# Recognizing a mixed polar surface on a saposin-like protein

The saposin-like type B region 1 domain-containing protein of Calicophoron daubneyi poses a problem of mixed chemistry. The site considered here spans helical segments and their connecting loop, placing leucines and glycines beside an amide, a lysine, a tyrosine and a cluster of carboxylates. A binder must cover the nonpolar parts while compensating polar groups for the water they lose. All structures and binding effects described here are computed estimates, and only experiments could confirm them.

Target sequence: MNALFAVLFIVVAAQAKPIKTNSNCDLCLETMDKVKNLILGGATEADVLEEVLYFCSKMPLKERCKAKAKDSVKDWVKAKNKFYADEACLRLKACRAC

Starting binder: SEEKELKEIIEFLKKNPKFSSEKAEEMLKIAEEIYELLKKMPKSDRRKQLFYFVMFLLQRYMRRVEAGKSPNKAAKEAIKQLEEIYEKLKKEQ

Predicted starting complex, target first:
């Protein structure tokens, strides 16, 4: 039995999310997963905000994204293990709900 | 993998004159030392988190240089935090 096939199946199942994805949403999800790791690794609110604002600068509606980020980063840093990338990306308007 | 991603960023910065400076060379030497220490750690959430934090510091270095900050000044900022990570890892050995 090839364990690689089982891992790929699990990854596909984990991607069955209640959000509609596109390239901006996918980039956001990848970015926010890295942000979660930064938070858990001890990054400050300022470090996290800087990272999220940089992501926002690449979005079509960058100023809206930045405003949402500024409103949210303190809560995300406080949430730690309860921070979820899909919820963050819905709040940033980088992903849309299905 | 995060291990491969960090190695690729370090190699990119070594080869790119835009990001080159005396302090950038220092920064990258510290990052390489941290990379080797992290490689020896058992796989864990903490190991993954430290890889991403080092990558963040190097990516922030690049963004600051692209925004017009001198490579030496931007590298000094990254070195401060990289040294903290390095010292923490050394104490754990």
């Amino acid at each position: 039995m090839n364990a690689l096939f089982a891992v790929l199946f699990i990854v596909v199942a984990a991607q069955a999310k209640p959000i509609k994805t596109n390239s901006n949403c996918d980039l956001c999800l990848e970015t926010m997963d890295k942000v979660k790791n930064l938070i858990l690794g001890g990054a400050t609110e300022a470090d996290v905000l800087e990272e999220v604002l940089y992501f926002c600068s690449k979005m079509p509606l960058k100023e809206r994204c930045k405003a949402k980020a500024k409103d949210s980063v303190k809560d995300w840093v406080k949430a730690k293990n309860k921070f979820y990338a899909d919820e963050a990306c819905l709040r940033l308007k980088a992903c849309r709900a299905c | 993998s995060e291990e491969k991603e960090l190695k690729e960023i370090i190699e990119f910065l070594k080869k790119n004159p835009k990001f080159s400076s005396e302090k950038a060379e220092e920064m990258l030497k510290i990052a390489e030392e941290i990379y080797e220490l992290l490689k020896k750690m058992p796989k864990s959430d903490r190991r993954k988190q430290l890889f991403y934090f080092v990558m963040f510091l190097l990516q922030r270095y690049m963004r600051r240089v692209e925004a017009g900050k001198s490579p030496n000044k931007a590298a000094k900022e990254a070195i401060k935090q990289l040294e903290e990570i390095y010292e923490k890892l050394k104490k754990e050995q």

The starting design, a helical minibinder of 93 residues, has no reliably predicted placement on the target. Each mutant is built on and compared with the baseline, the best design up to that point. All substitutions are in the binder.

## 1. Q59R+R63K

With Q59R+R63K, predicted binding is weaker. Both substitutions lie in helix 3 and together add positive charge, but neither baseline nor mutant docks reliably, so contacts cannot explain the decline.

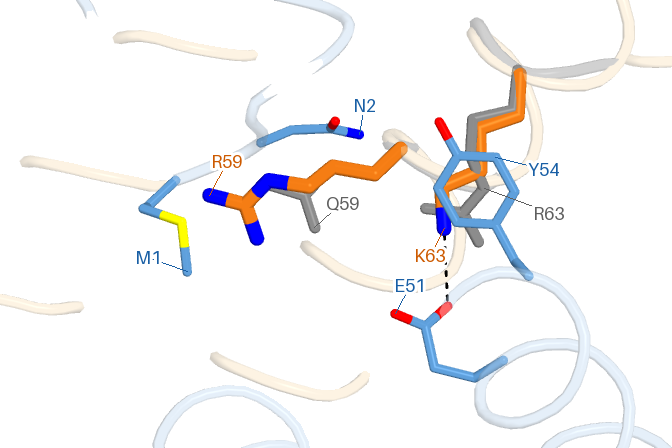
Q59R+R63K near target E51 and Y54, with the old binder overlaid on the new pose; old side chains are gray, new ones orange and target residues blue. The close-ups each come from a single predicted structure, whose polar contacts are dashed; the description keeps to bonds found in a majority of the models.

## 2. K48R

K48R leaves predicted affinity about the same. The arginine, in helix 3, forms a hydrogen bond to target N37, a suitable partner for its guanidinium group. This brings no clear advantage, and the lysine stays.

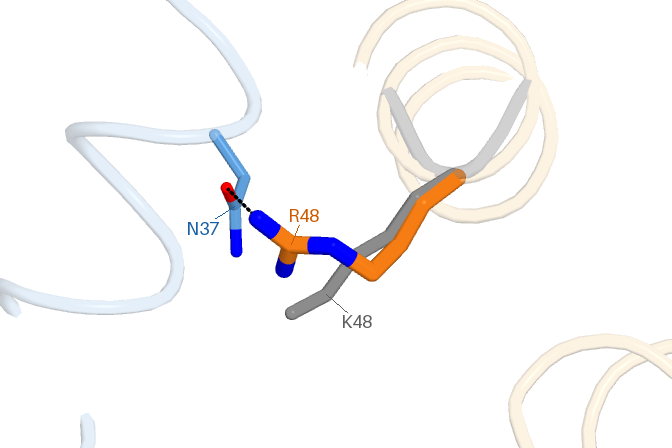
K48R beside target N37, with the old binder overlaid on the new pose.

## 3. R60K

R60K is disfavored by the calculation. Lysine keeps the charge at this helix 3 position but has fewer hydrogen-bond donors. With both placements uncertain, no particular lost bond can be blamed.

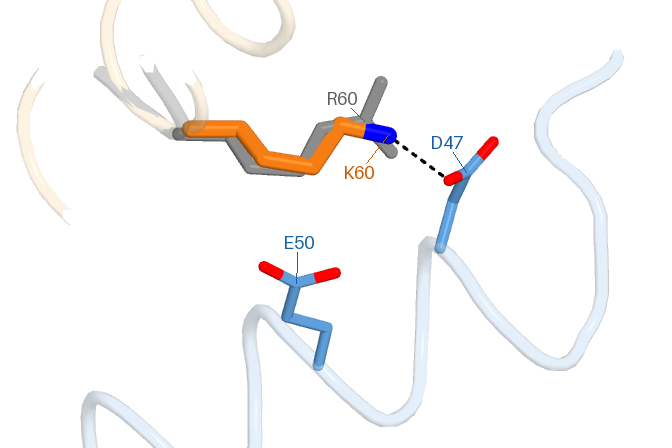
R60K with target D47 and E50.

## 4. E5S

Predicted binding is essentially unchanged by E5S. Removing this carboxylate from helix 1 leaves the docking unresolved, and the substitution is not kept.

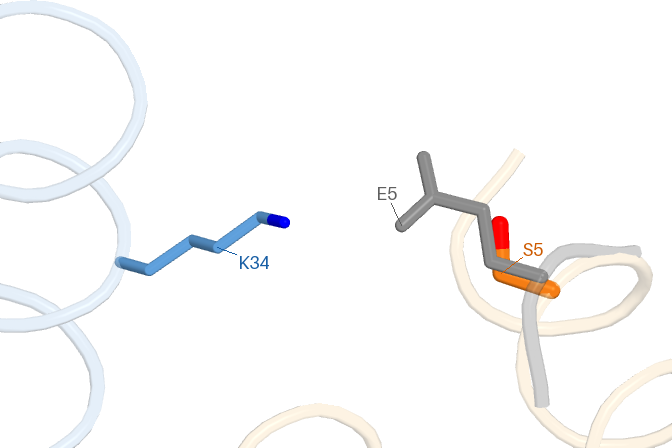
E5S with target K34.

## 5. K48R+K69E

The calculation is indifferent to K48R+K69E. The second substitution reverses a charge in a binder loop. This mutant has no dependable placement, so the hydrogen bond seen with K48R alone is not confirmed.

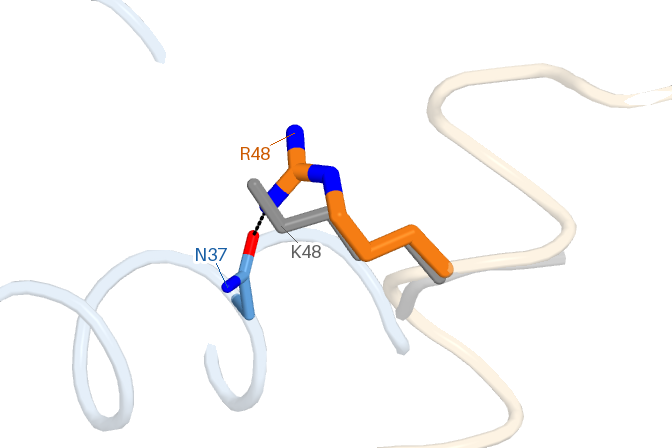
K48R with target N37.

## 6. Q49E+F56Y

Predicted affinity decreases with Q49E+F56Y. Helix 3 gains a carboxylate and a phenolic hydroxyl, both costly to bury without partners, but the docking is too uncertain to show whether either is responsible.

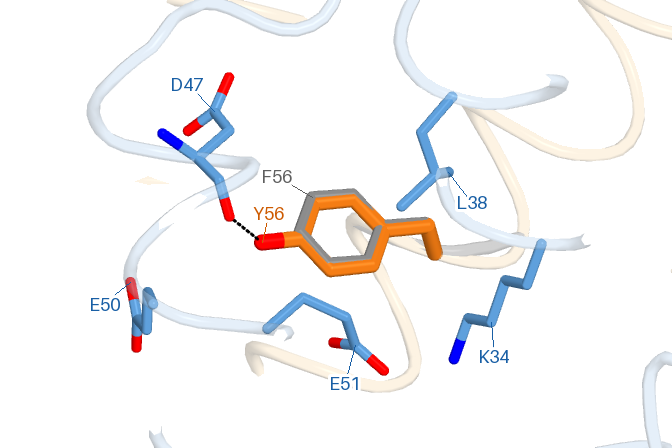
F56Y near target L38, D47 and E51, with the old binder overlaid on the new pose.

## 7. Q59N

Q59N makes no appreciable difference to predicted binding. The shorter amide in helix 3 holds no persistent contact with the target, and the baseline keeps its glutamine.

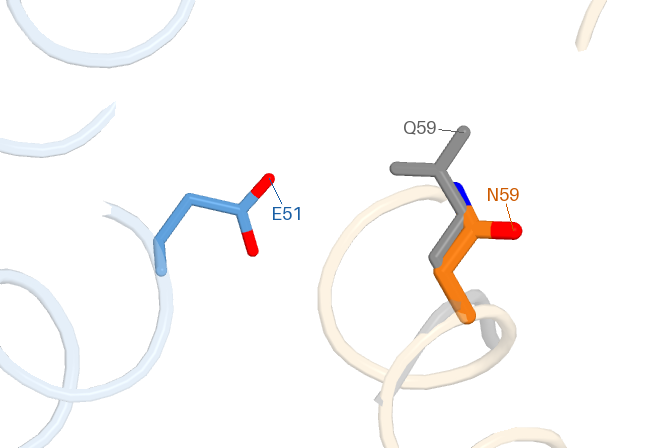
Q59N with target E51.

## 8. Q49R+F53R+R64Y

The calculation disfavors Q49R+F53R+R64Y. These substitutions redistribute charged and aromatic groups along helix 3 without establishing a reliable complex, and their effects cannot be separated.

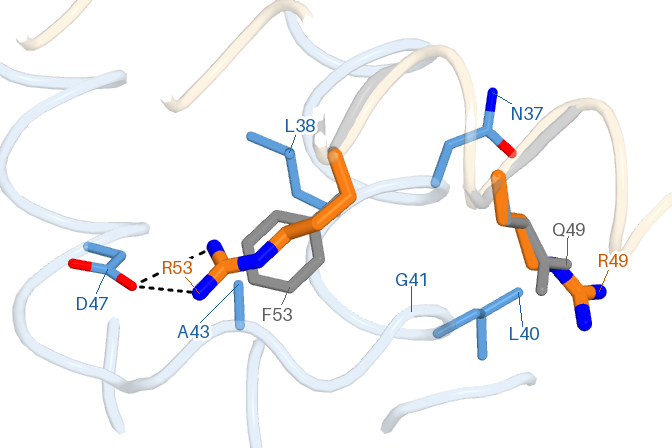
Q49R and F53R near target N37, L40, G41 and A43, with the old binder overlaid on the new pose.

## 9. K48L+F53M+R60E

For K48L+F53M+R60E, predicted binding is weaker. Helix 3 loses an aromatic ring and becomes more negative, which might suit an acidic site poorly, although there are no trustworthy contacts to test that inference.

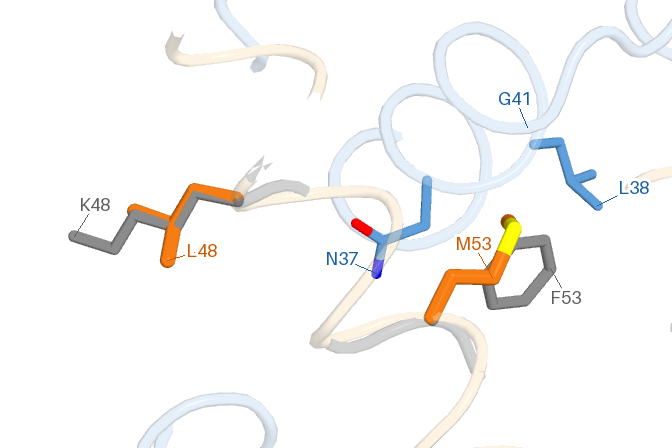
K48L and F53M near target N37, L38 and G41, with the old binder overlaid on the new pose.

## 10. Q49S

Predicted affinity increases greatly with Q49S. Where the glutamine-bearing design had no settled placement, the serine now rests against target N37 and L40. Its small size plausibly lets helix 3 approach the target closely, with a hydroxyl compatible with the neighboring amide. This mutant becomes the baseline.

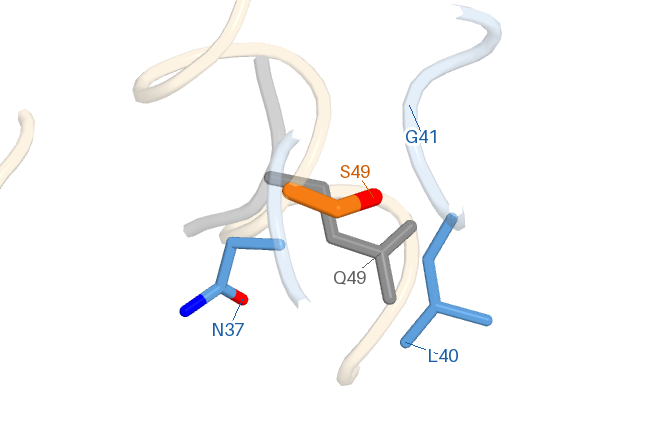
Q49S with target N37, L40 and G41.

## 11. K48M+Q59Y+R63V

K48M+Q59Y+R63V is strongly disfavored by the calculation. In the baseline, binder K48 and Q59 only graze target N37 and K34, respectively, while binder R63 forms a salt bridge with target E51 and lies against Y54. The mutant no longer docks reliably. A short valine probably cannot replace the arginine's reach, but the other substitutions may share the blame.

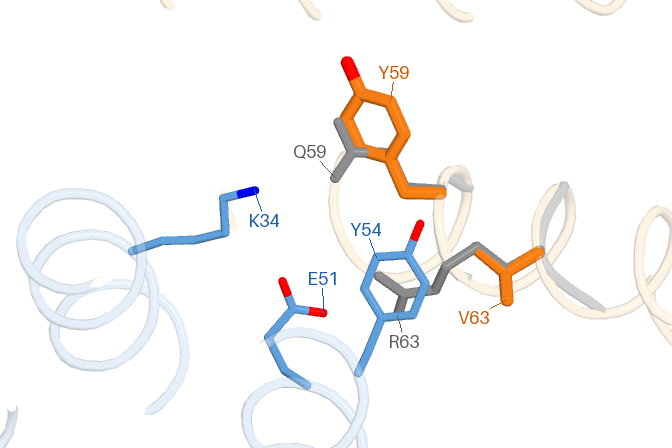
Q59Y and R63V with target K34, E51 and Y54, with the mutant overlaid on the earlier pose.

## 12. Q81R

With Q81R, predicted affinity holds about level. At this helix 4 position, a hydrogen bond to target D47 becomes a salt bridge. The added attraction may be offset by the cost of desolvating charges, and the baseline is unchanged.

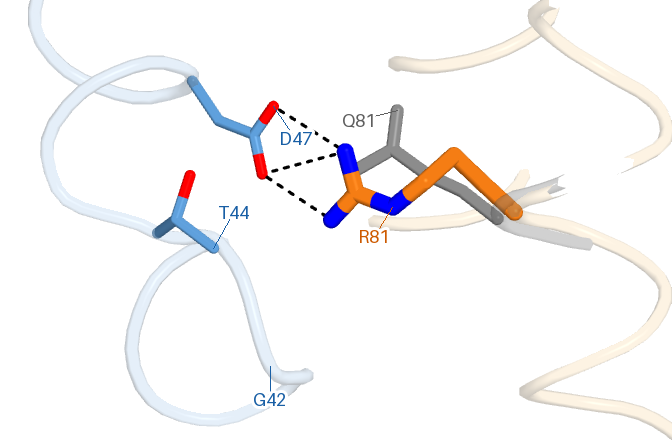
Q81R with target G42, T44 and D47.

## 13. R60Q+Q81R

Predicted binding is stronger with R60Q+Q81R. Binder R60 had formed salt bridges with target D47 and E50; the glutamine still lies against E50 and now hydrogen-bonds to it. Binder R81 pairs with target D47, and binder R63 gains a salt bridge to target E50.

Since Q81R alone is neutral, the gain points to R60Q, either by itself or in partnership with it. A neutral amide may relieve crowding among positive charges while other arginines engage the carboxylates. Both substitutions enter the baseline.

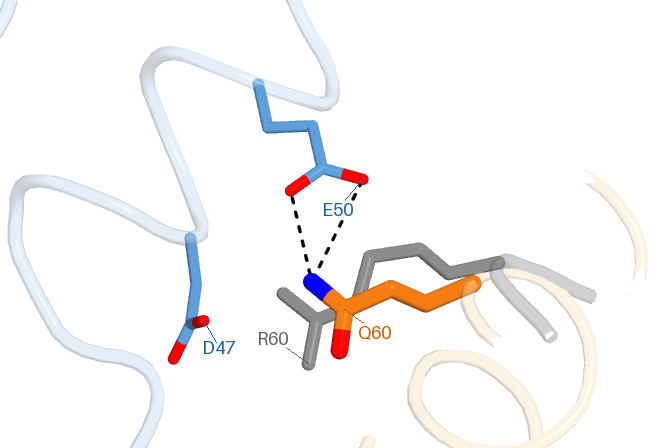
R60Q with target D47 and E50.

## 14. S49R

S49R causes a large decrease in predicted affinity. The arginine still touches target N37 and L40, but the hydrogen bond that serine makes to N37 in the current baseline disappears. Binder L50 and F53 also lose contact with target G41, and binder Y52 with target N37. The bulky side chain appears to prop this part of the interface open.

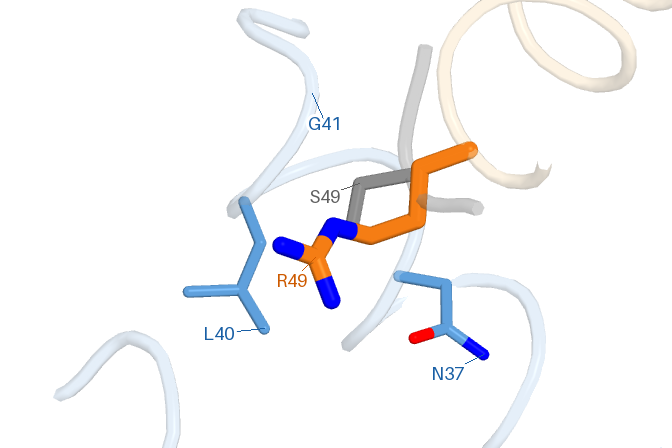
S49R with target N37, L40 and G41.

## 15. D45N+R63W+E84K

The calculation favors D45N+R63W+E84K. At binder position 63, tryptophan gives up salt bridges to target E50 and E51 and lies against E50 and Y54, offering a broad surface to the tyrosine. Binder N45, in helix 3, brushes target N37, which the aspartate did not steadily contact. Position 84, in helix 4, has no lasting contact before or after.

Elsewhere, binder K48 settles against target N37, and binder Q60 gains a hydrogen bond to target D47 while losing its close packing with E50. Binder F56 and Q59 lose contacts with target E51 and K34, respectively. Aromatic packing and the removal of two binder carboxylates could both help, but no substitution is isolated. All three are carried forward.

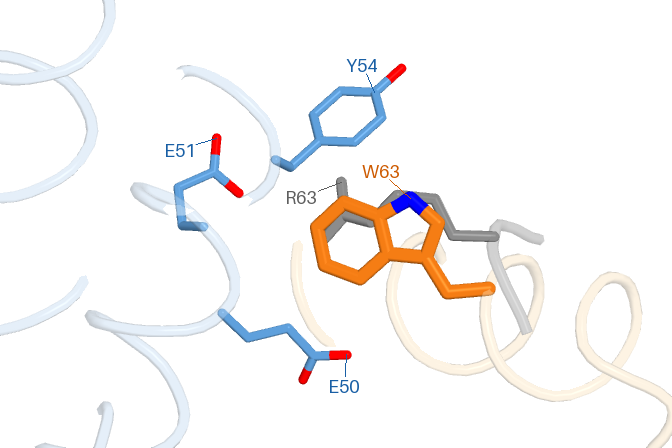
R63W with target E50, E51 and Y54.

## 16. N16D+S49Q+W63R

Predicted binding is much weaker for N16D+S49Q+W63R. Binder position 16, in a loop, makes no steady contact in either form. Binder Q49 touches target L40 but loses the serine's contacts with N37, while binder R63 bridges to target E51 and stays against Y54.

The binder shifts: its K48 leaves target N37, and its Q60 trades the bond to target D47 for packing against E50. The result fits a need for a small residue at position 49, though the other substitutions may contribute.

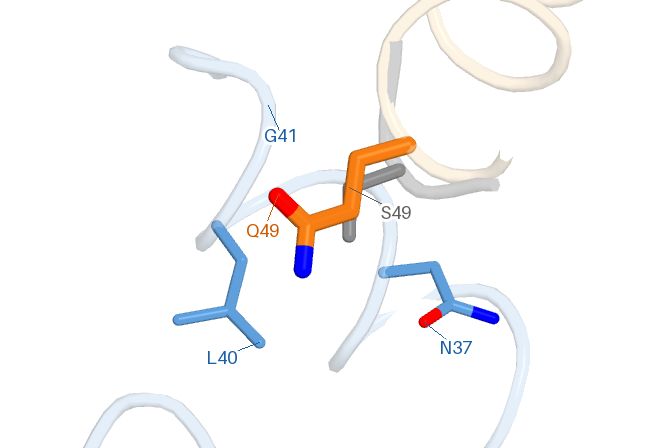
S49Q with target N37, L40 and G41.

## 17. F56W+R64K

Predicted affinity decreases sharply with F56W+R64K. In the baseline's helix 3, F56 sits against target L38 and D47, and R64 forms a salt bridge with target E50. The mutant has no reliable placement. The indole may be too large, the lysine may reach the carboxylate less well, or both.

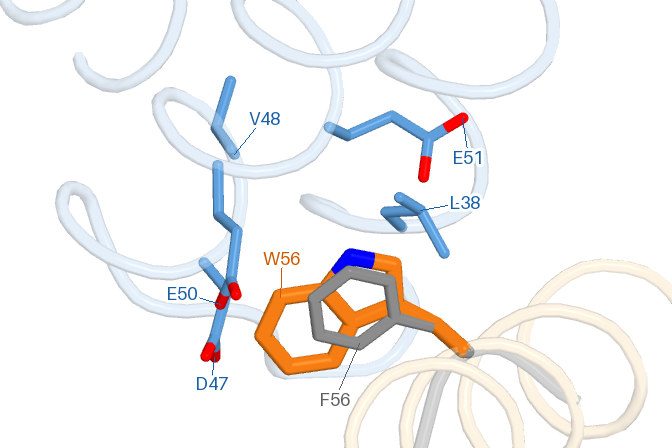
F56W near target L38, D47 and E51, with the mutant overlaid on the earlier pose.

## 18. Y52M+F53S

The calculation heavily disfavors Y52M+F53S. Binder Y52 had covered target N37, and binder F53 had lain across target G41, G42 and A43. Glycines leave the backbone accessible to a flat ring, a fit that serine is unlikely to reproduce. With both helix 3 rings removed, dependable docking is lost, though their separate contributions are unknown.

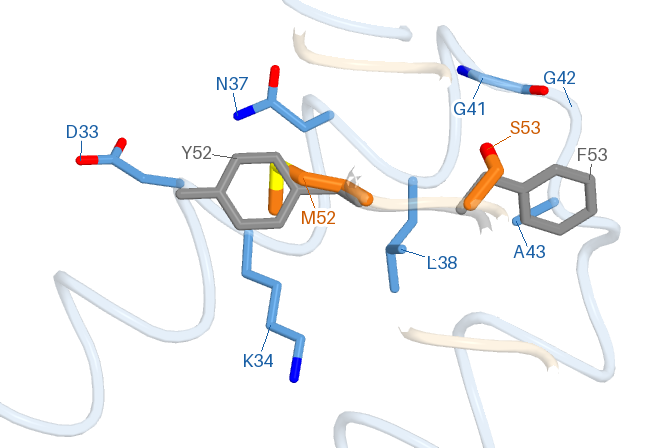
Y52M+F53S near target N37, G41, G42 and A43, with the mutant overlaid on the earlier pose.

## 19. R81N

With R81N, predicted binding is far weaker. The arginine had paired with target D47, and the mutant's placement becomes uncertain. Glutamine served about as well as arginine in an earlier baseline, so charge alone is an incomplete explanation. Asparagine may be too short to reach D47, or the arginine may matter more now that binder position 60 is neutral.

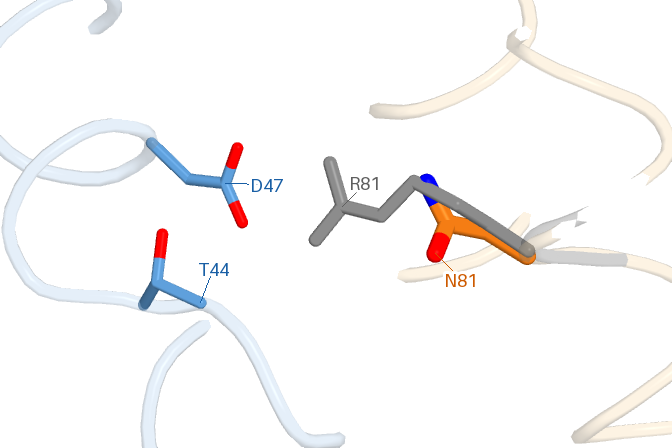
R81N with target T44 and D47, with the mutant overlaid on the earlier pose.

## What the target asks of a binder

The best design is mutant 15, which differs from the start by D45N+Q49S+R60Q+R63W+Q81R+E84K. Its predicted binding is far stronger, and its interface is modelled with confidence.

Final binder: SEEKELKEIIEFLKKNPKFSSEKAEEMLKIAEEIYELLKKMPKSNRRKSLFYFVMFLLQQYMWRVEAGKSPNKAAKEAIKRLEKIYEKLKKEQ

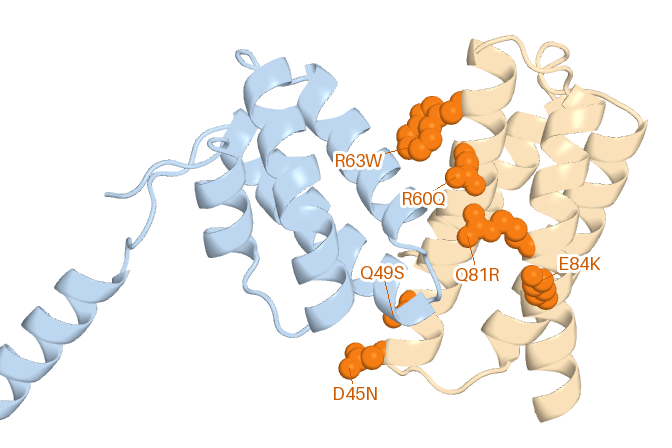
The final complex, with the target pale blue, the binder pale orange and side chains that differ from the start as orange spheres.

The predictions favor a close approach of binder helix 3 to the target helix and loop spanning N37 to A43. The clearest preference is for a small polar residue at binder position 49, where serine bonds to target N37 and touches L40. Around it, binder K48 and Y52 meet target N37, binder L50 meets target G41, binder F53 covers target G41 to A43, and binder F56 meets target L38 and D47. The aromatic rings appear worth keeping, although each was changed only alongside other residues.

At the acidic patch, the calculations favor well-placed donors over simply adding positive charge. Binder Q60 bonds to target D47 and E50, while binder R81 and R64 reach those same carboxylates, respectively. At binder position 63, a large side chain against target Y54 appears suitable, with tryptophan present in the best combination.

The predictions argue most directly against a long side chain at binder position 49 and a short one at 81. With less certainty, they also discourage removing the rings at 52 and 53, enlarging the ring at 56, or shortening the side chains at 63 and 64.